Mutating a minibinder against muconolactone Delta-isomerase

We start with an 83-residue minibinder set against muconolactone Delta-isomerase from Pseudomonadota.

Target: MLFLIHFEVTVPADTPTELKEQLRQGEHARAFEFIEAGKLRRIWRPVGTADTCCIWEADSLEELHAAVRSLPLYPYMKLSVTPLVEHPVAVAWKKEHGPMPAF

Starting design: SLPPNIKVLDLSSLSKDDVLKMKREIAKKYGVEVGDLEMTLILEFKESNMLDVAFRSKKTGDLFIVVVSKGRLIARRVDEDDQ

Every structure and every effect on binding here is computed by a model, and none is measured.

The binder lays a four-stranded sheet across the target helix that runs from about E18 to E36. Binder L41, L43, D52 and I65 surround target Q22, while binder F45 rests on target L23, G26 and P72. The binder's N-terminal loop reaches target P75 and Y76. Salt bridges join binder R56 to target E18, binder R72 to target E36, and binder E47 to target R69. Mutations are always in the binder, and each round builds on the best design so far.

Round 1. With P3L and I65Q, the design is predicted to bind far worse. Before the change, loop residue P3 lies against target P75 and Y76, and I65, on the third strand, against target Q22 and Q25. Afterward the model cannot place the binder reliably. Leucine may loosen the loop and glutamine makes a packing position polar, but we cannot separate their effects.

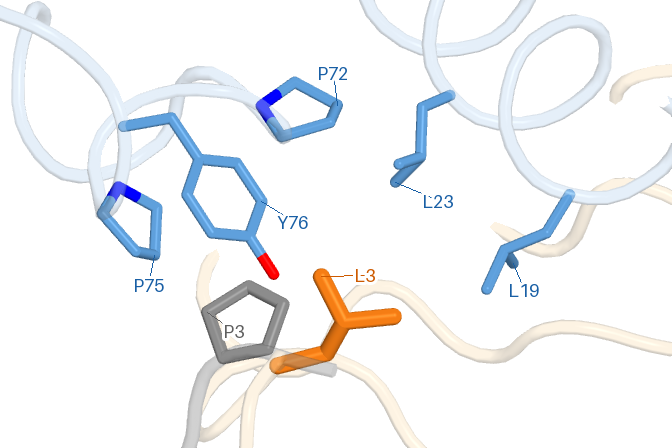
P3L beside target L19, L23, P72, P75 and Y76, with the old side chain gray, the new one orange and target residues blue. Dashes in these pictures mark polar contacts in a single prediction; the discussion ignores those that don't recur across predictions.

Round 2. L2M, P3E and L43M together make binding far less likely, by the model. The original L2 touches target L19, and L43, on the first strand, touches target L19 and Q22. The variant has no dependable pose. A glutamate where proline meets the rings of target P75 and Y76 could be costly, though that is only an inference.

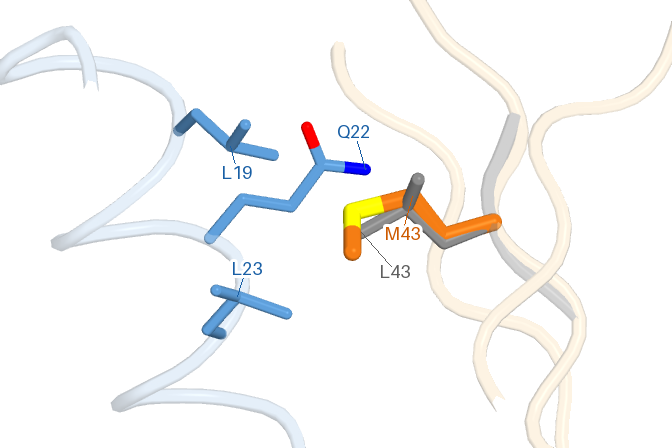
L43M near target L19, Q22 and L23, with the variant laid onto the earlier design's pose.

Round 3. L43M by itself is expected to hurt, though less than the previous trio. Methionine keeps leucine's contacts with target L19 and Q22 and adds target L23, which binder I6 now touches too. However, the salt bridge from binder R56 to target E18 disappears. Perhaps the longer side chain shifts the sheet, and the added packing does not repay the loss.

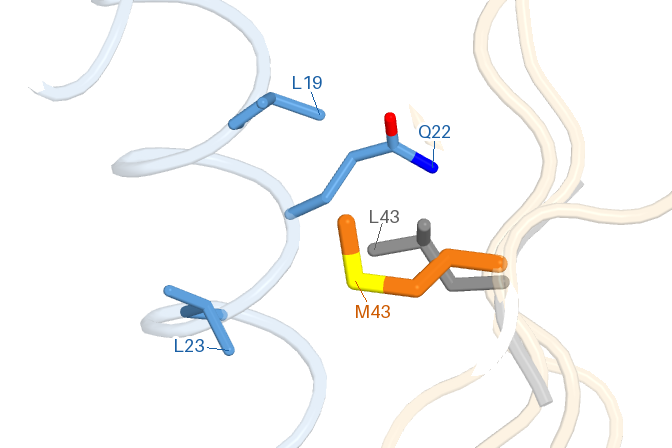
L43M with target L19, Q22 and L23.

Round 4. Next come I65L and R72M, and the design is predicted to bind far worse. L65 still covers target Q22 and Q25 and extends to E21. On the fourth strand, M72 gives up arginine's salt bridge to target E36 and finds no lasting partner. Binder R76 also approaches target R24, bringing positive charges together. The electrostatics offer a plausible explanation, although neither mutation is tested alone.

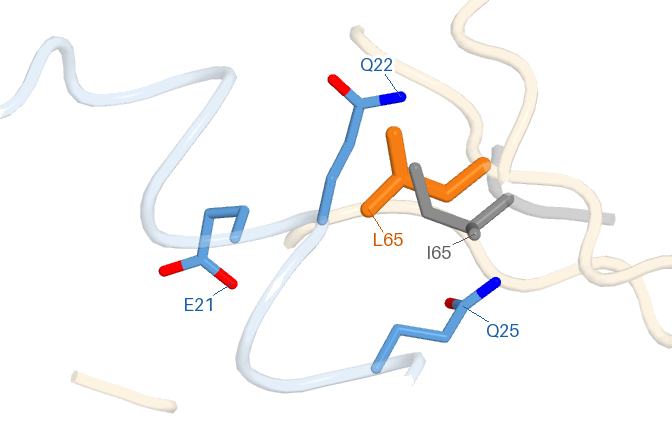
I65L with target E21, Q22 and Q25.

Round 5. R56L, on the second strand, leaves the design less likely to bind, by the model. Arginine pairs with target E18, whereas leucine makes no stable contact. New packing elsewhere, including binder A54 on target Q22, does not compensate. This single mutation suggests that the charge pair matters, consistent with round 3.

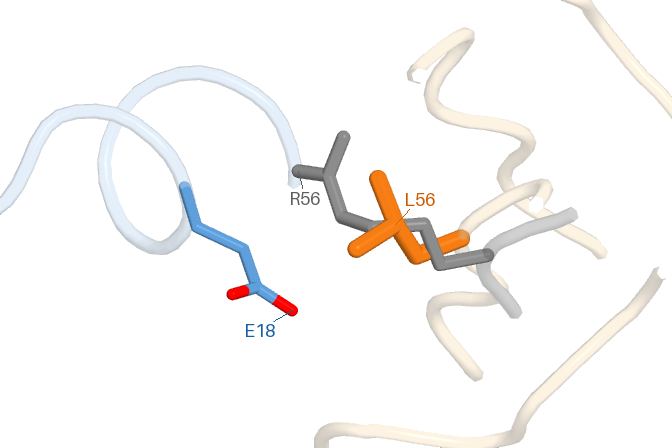
R56L with target E18.

Round 6. The pair N5I and S48N is expected to hurt greatly. Both sit in loops: N5 hydrogen-bonds to the backbone of target P72 and rests on P75, while S48 lies against target R30. Isoleucine's side chain cannot make that hydrogen bond, and asparagine needs more room than serine. With the variant's placement uncertain, either could be responsible.

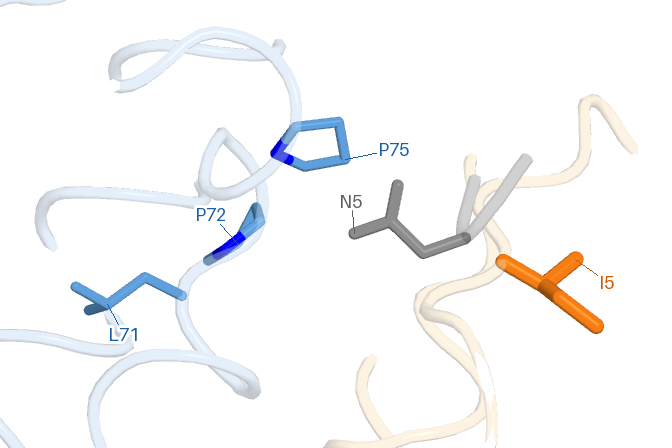
N5I near target L71, P72 and P75, with the variant laid onto the earlier design's pose.

Round 7. With L41S, D82N and Q83N, the design is predicted to bind better. On the first strand, leucine's packing against target Q22 becomes a hydrogen bond from serine, a natural partner for an amide. In the tail, N82 rests against target R24 where D82 made a backbone hydrogen bond, and position 83 goes from a faint touch to no regular contact. Binder E47 also gains packing on target R69. The credit is shared, and all three mutations enter the best design so far.

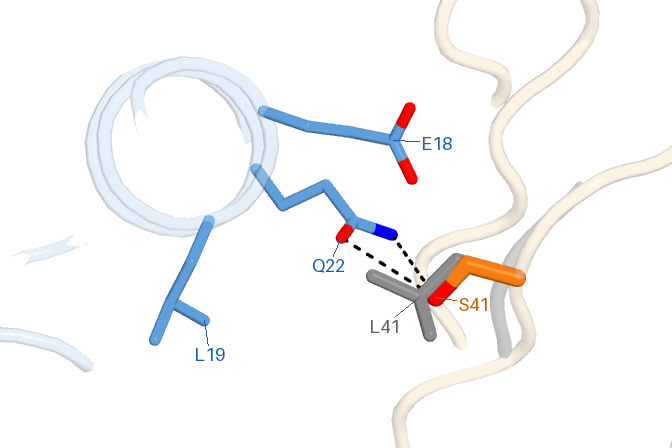
L41S with target E18, L19 and Q22.

Round 8. S1H, M50I and D52L make the design less likely to bind, by the model. H1 gains a backbone hydrogen bond to target Y76. On the second strand, I50 keeps target R30 and picks up A29, but loses methionine's contacts with G26 and P72. L52 spreads over target Q22, Q25 and G26, keeping the backbone hydrogen bond to Q22 but losing aspartate's other one. Reshaping this central patch may be the cost, since binder A54 and V67 also lose packing.

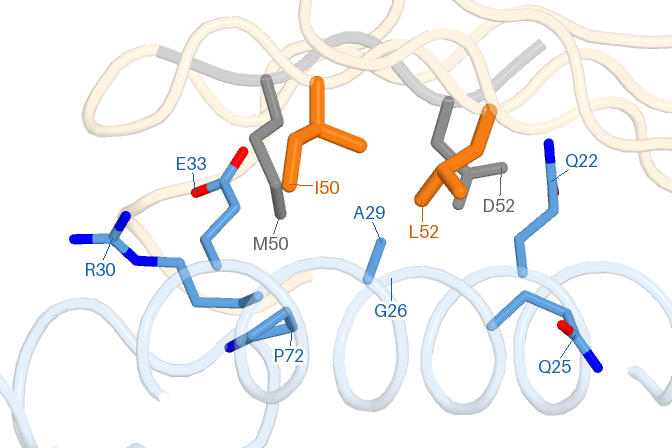
M50I and D52L with target Q22, Q25, G26, A29, R30, E33 and P72.

Round 9. I74V leaves predicted binding about the same. Neither isoleucine nor valine at this fourth-strand position stays in contact with the target, which probably explains the indifference. We keep isoleucine.

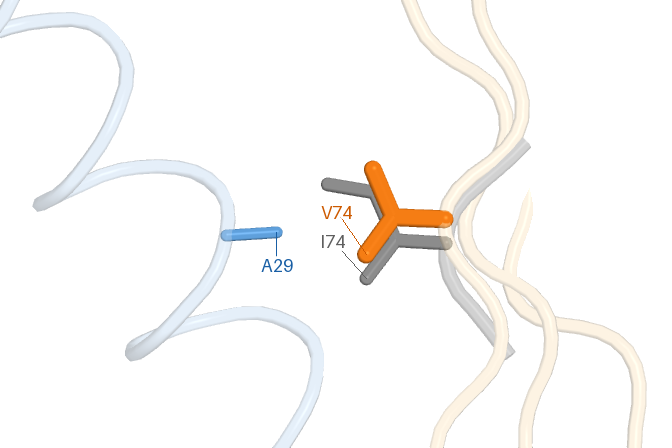
I74V with target A29.

Round 10. V78A is expected to help. Both side chains at this loop position rest on target E21, but with alanine, binder D79 and E80 gain backbone hydrogen bonds to target E21 and R24, respectively. The smaller residue may let the tail settle closer, even though D79 brings its negative charge near E21. A78 joins the best design so far.

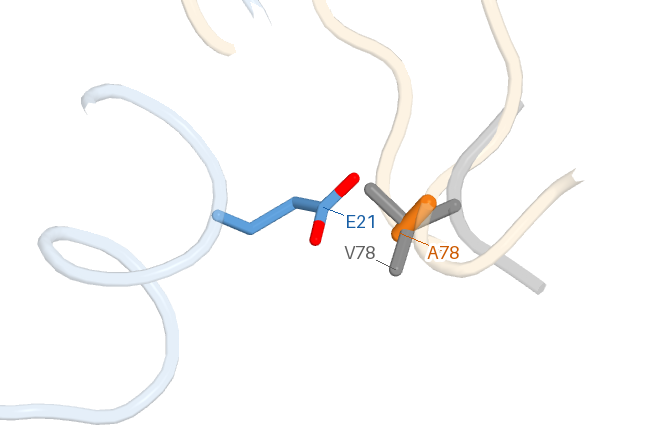
V78A with target E21.

Round 11. Combining I6R, S48T and R76N gives a design predicted to bind worse. In the N-terminal loop, R6 retains isoleucine's contact with target L23, adds P75 and hydrogen-bonds to the backbone of P72. N76, on the fourth strand, adds a hydrogen bond to target Q25. But T48 only grazes target R30, and binder P4, F45 and E47 lose packing. The contacts do not single out a cause.

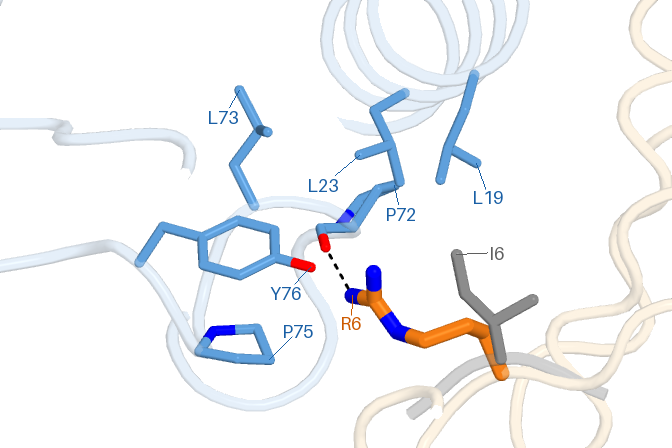
I6R with target L19, L23, P72, L73, P75 and Y76.

Round 12. F45L makes little difference to predicted binding. Phenylalanine spans target L23, G26 and P72, while leucine holds only P72. Binder S48 and M50 leave target R30, but S48 gains a hydrogen bond to the backbone of target S70, which may offset the losses. The aromatic ring appears replaceable, though we keep F45.

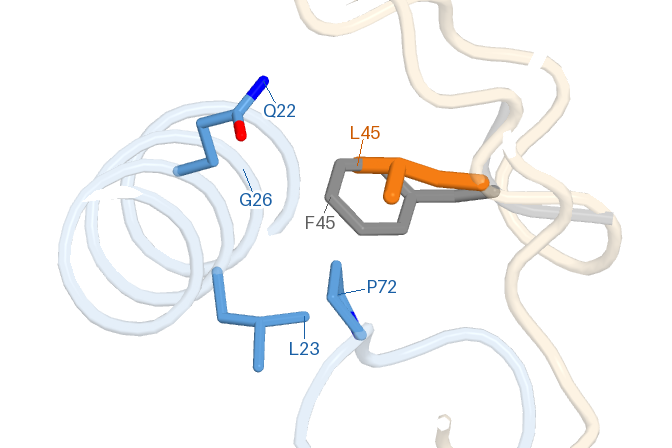
F45L with target Q22, L23, G26 and P72.

Round 13. L43D, D52E and R77Q are expected to hurt severely. Beforehand, L43 and D52 both press on target Q22, and R77 just brushes target E21 and Q25. The model finds no convincing arrangement for the variant. Placing a new acid beside a lengthened one at the center could bring repulsion and bury charge, though the mutations are not separated.

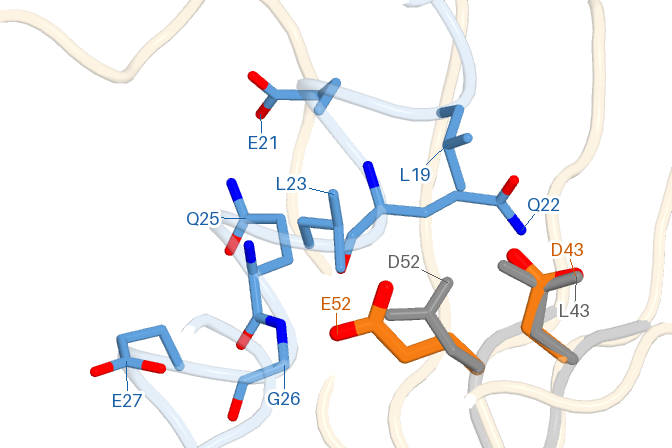
D52E and L43D near target L19, E21, Q22, L23, Q25, G26 and E27, with the variant laid onto the earlier design's pose.

Round 14. I6R returns, now with D52T, and the design is predicted to bind better. This time R6 trades isoleucine's contact with target L23 for L19 and hydrogen-bonds to target Y76. The loop rearranges: binder L2 takes up target Y74 and P75 as binder P3 and P4 loosen their hold, and binder N5 bonds to the backbone of target R69. T52 keeps the packing and backbone hydrogen bond to target Q22, so aspartate's additional bond seems dispensable. Threonine is compact, uncharged and suited to a strand. Neither mutation is isolated, and round 11 suggests that R6 depends on its company. Both enter the best design so far.

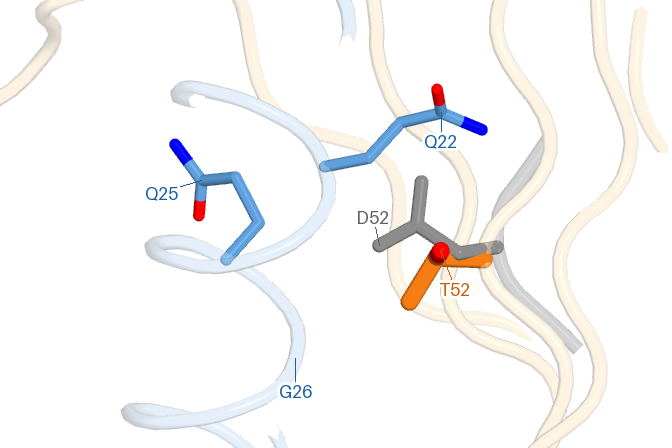
D52T with target Q22, Q25 and G26.

Round 15. With N82Y, the design is about as likely to bind as before, by the model. Asparagine rests on target R24, while tyrosine hardly reaches it. This tail contact seems to contribute little, and we keep N82.

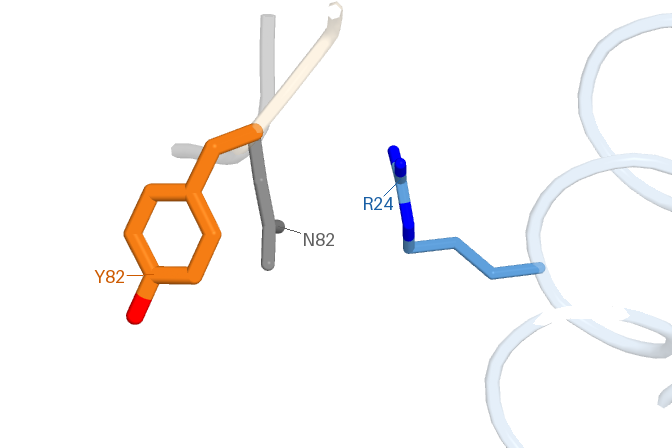
N82Y with target R24.

Round 16. P3F and E80D are expected neither to help nor to hurt. F3 lies on target P75 and Y76, where proline had only a light touch on Y74 and P75, and D80 loses glutamate's slight contact with target R24. Meanwhile binder L2 leaves target Y74 and P75, and binder N5 loses its bond to the backbone of target R69. The loop apparently swaps one grip for another, and neither mutation is kept.

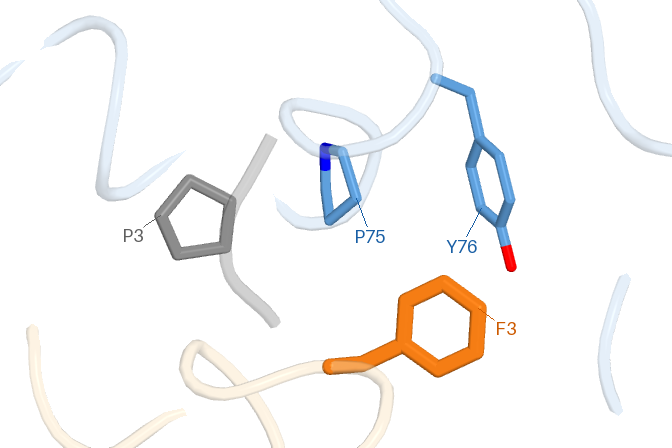
P3F with target P75 and Y76, with the old binder laid onto the new pose.

The best design overall comes from round 14 and carries I6R, L41S, D52T, V78A, D82N and Q83N. It is predicted to bind far better than the start, and the model is confident in its interface.

Final design: SLPPNRKVLDLSSLSKDDVLKMKREIAKKYGVEVGDLEMTSILEFKESNMLTVAFRSKKTGDLFIVVVSKGRLIARRADEDNN

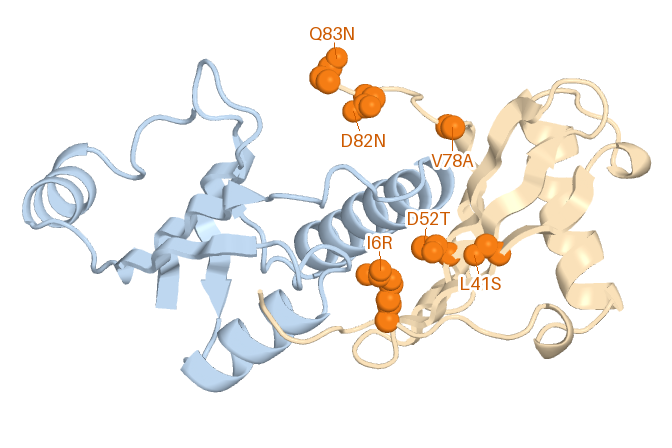
The final complex, with the target pale blue, the binder pale orange and the side chains that differ from the start as orange spheres.

So what does this target want? Around target Q22, the predictions favor compact polar residues at binder positions 41 and 52, beside hydrophobic L43 and I65. They favor R56 opposite target E18 and, less certainly, R72 opposite target E36. Binder E47 pairs with target R69 in the final model but is never mutated.

Against target P72, the predictions accept phenylalanine or leucine at binder position 45, alongside M50. Around target Y74 to Y76, they favor a binder loop that combines hydrophobic packing from position 2 or 3 with hydrogen bonds from N5 and R6. Near target E21, they prefer a small alanine at binder position 78, while binder positions 74 and 82 tolerate the changes tried.

The clearest mutations to avoid, by the model, are L43M and R56L, each unfavorable alone. Evidence from combined mutations also cautions against crowding acids around target Q22, or giving up binder N5 or R72.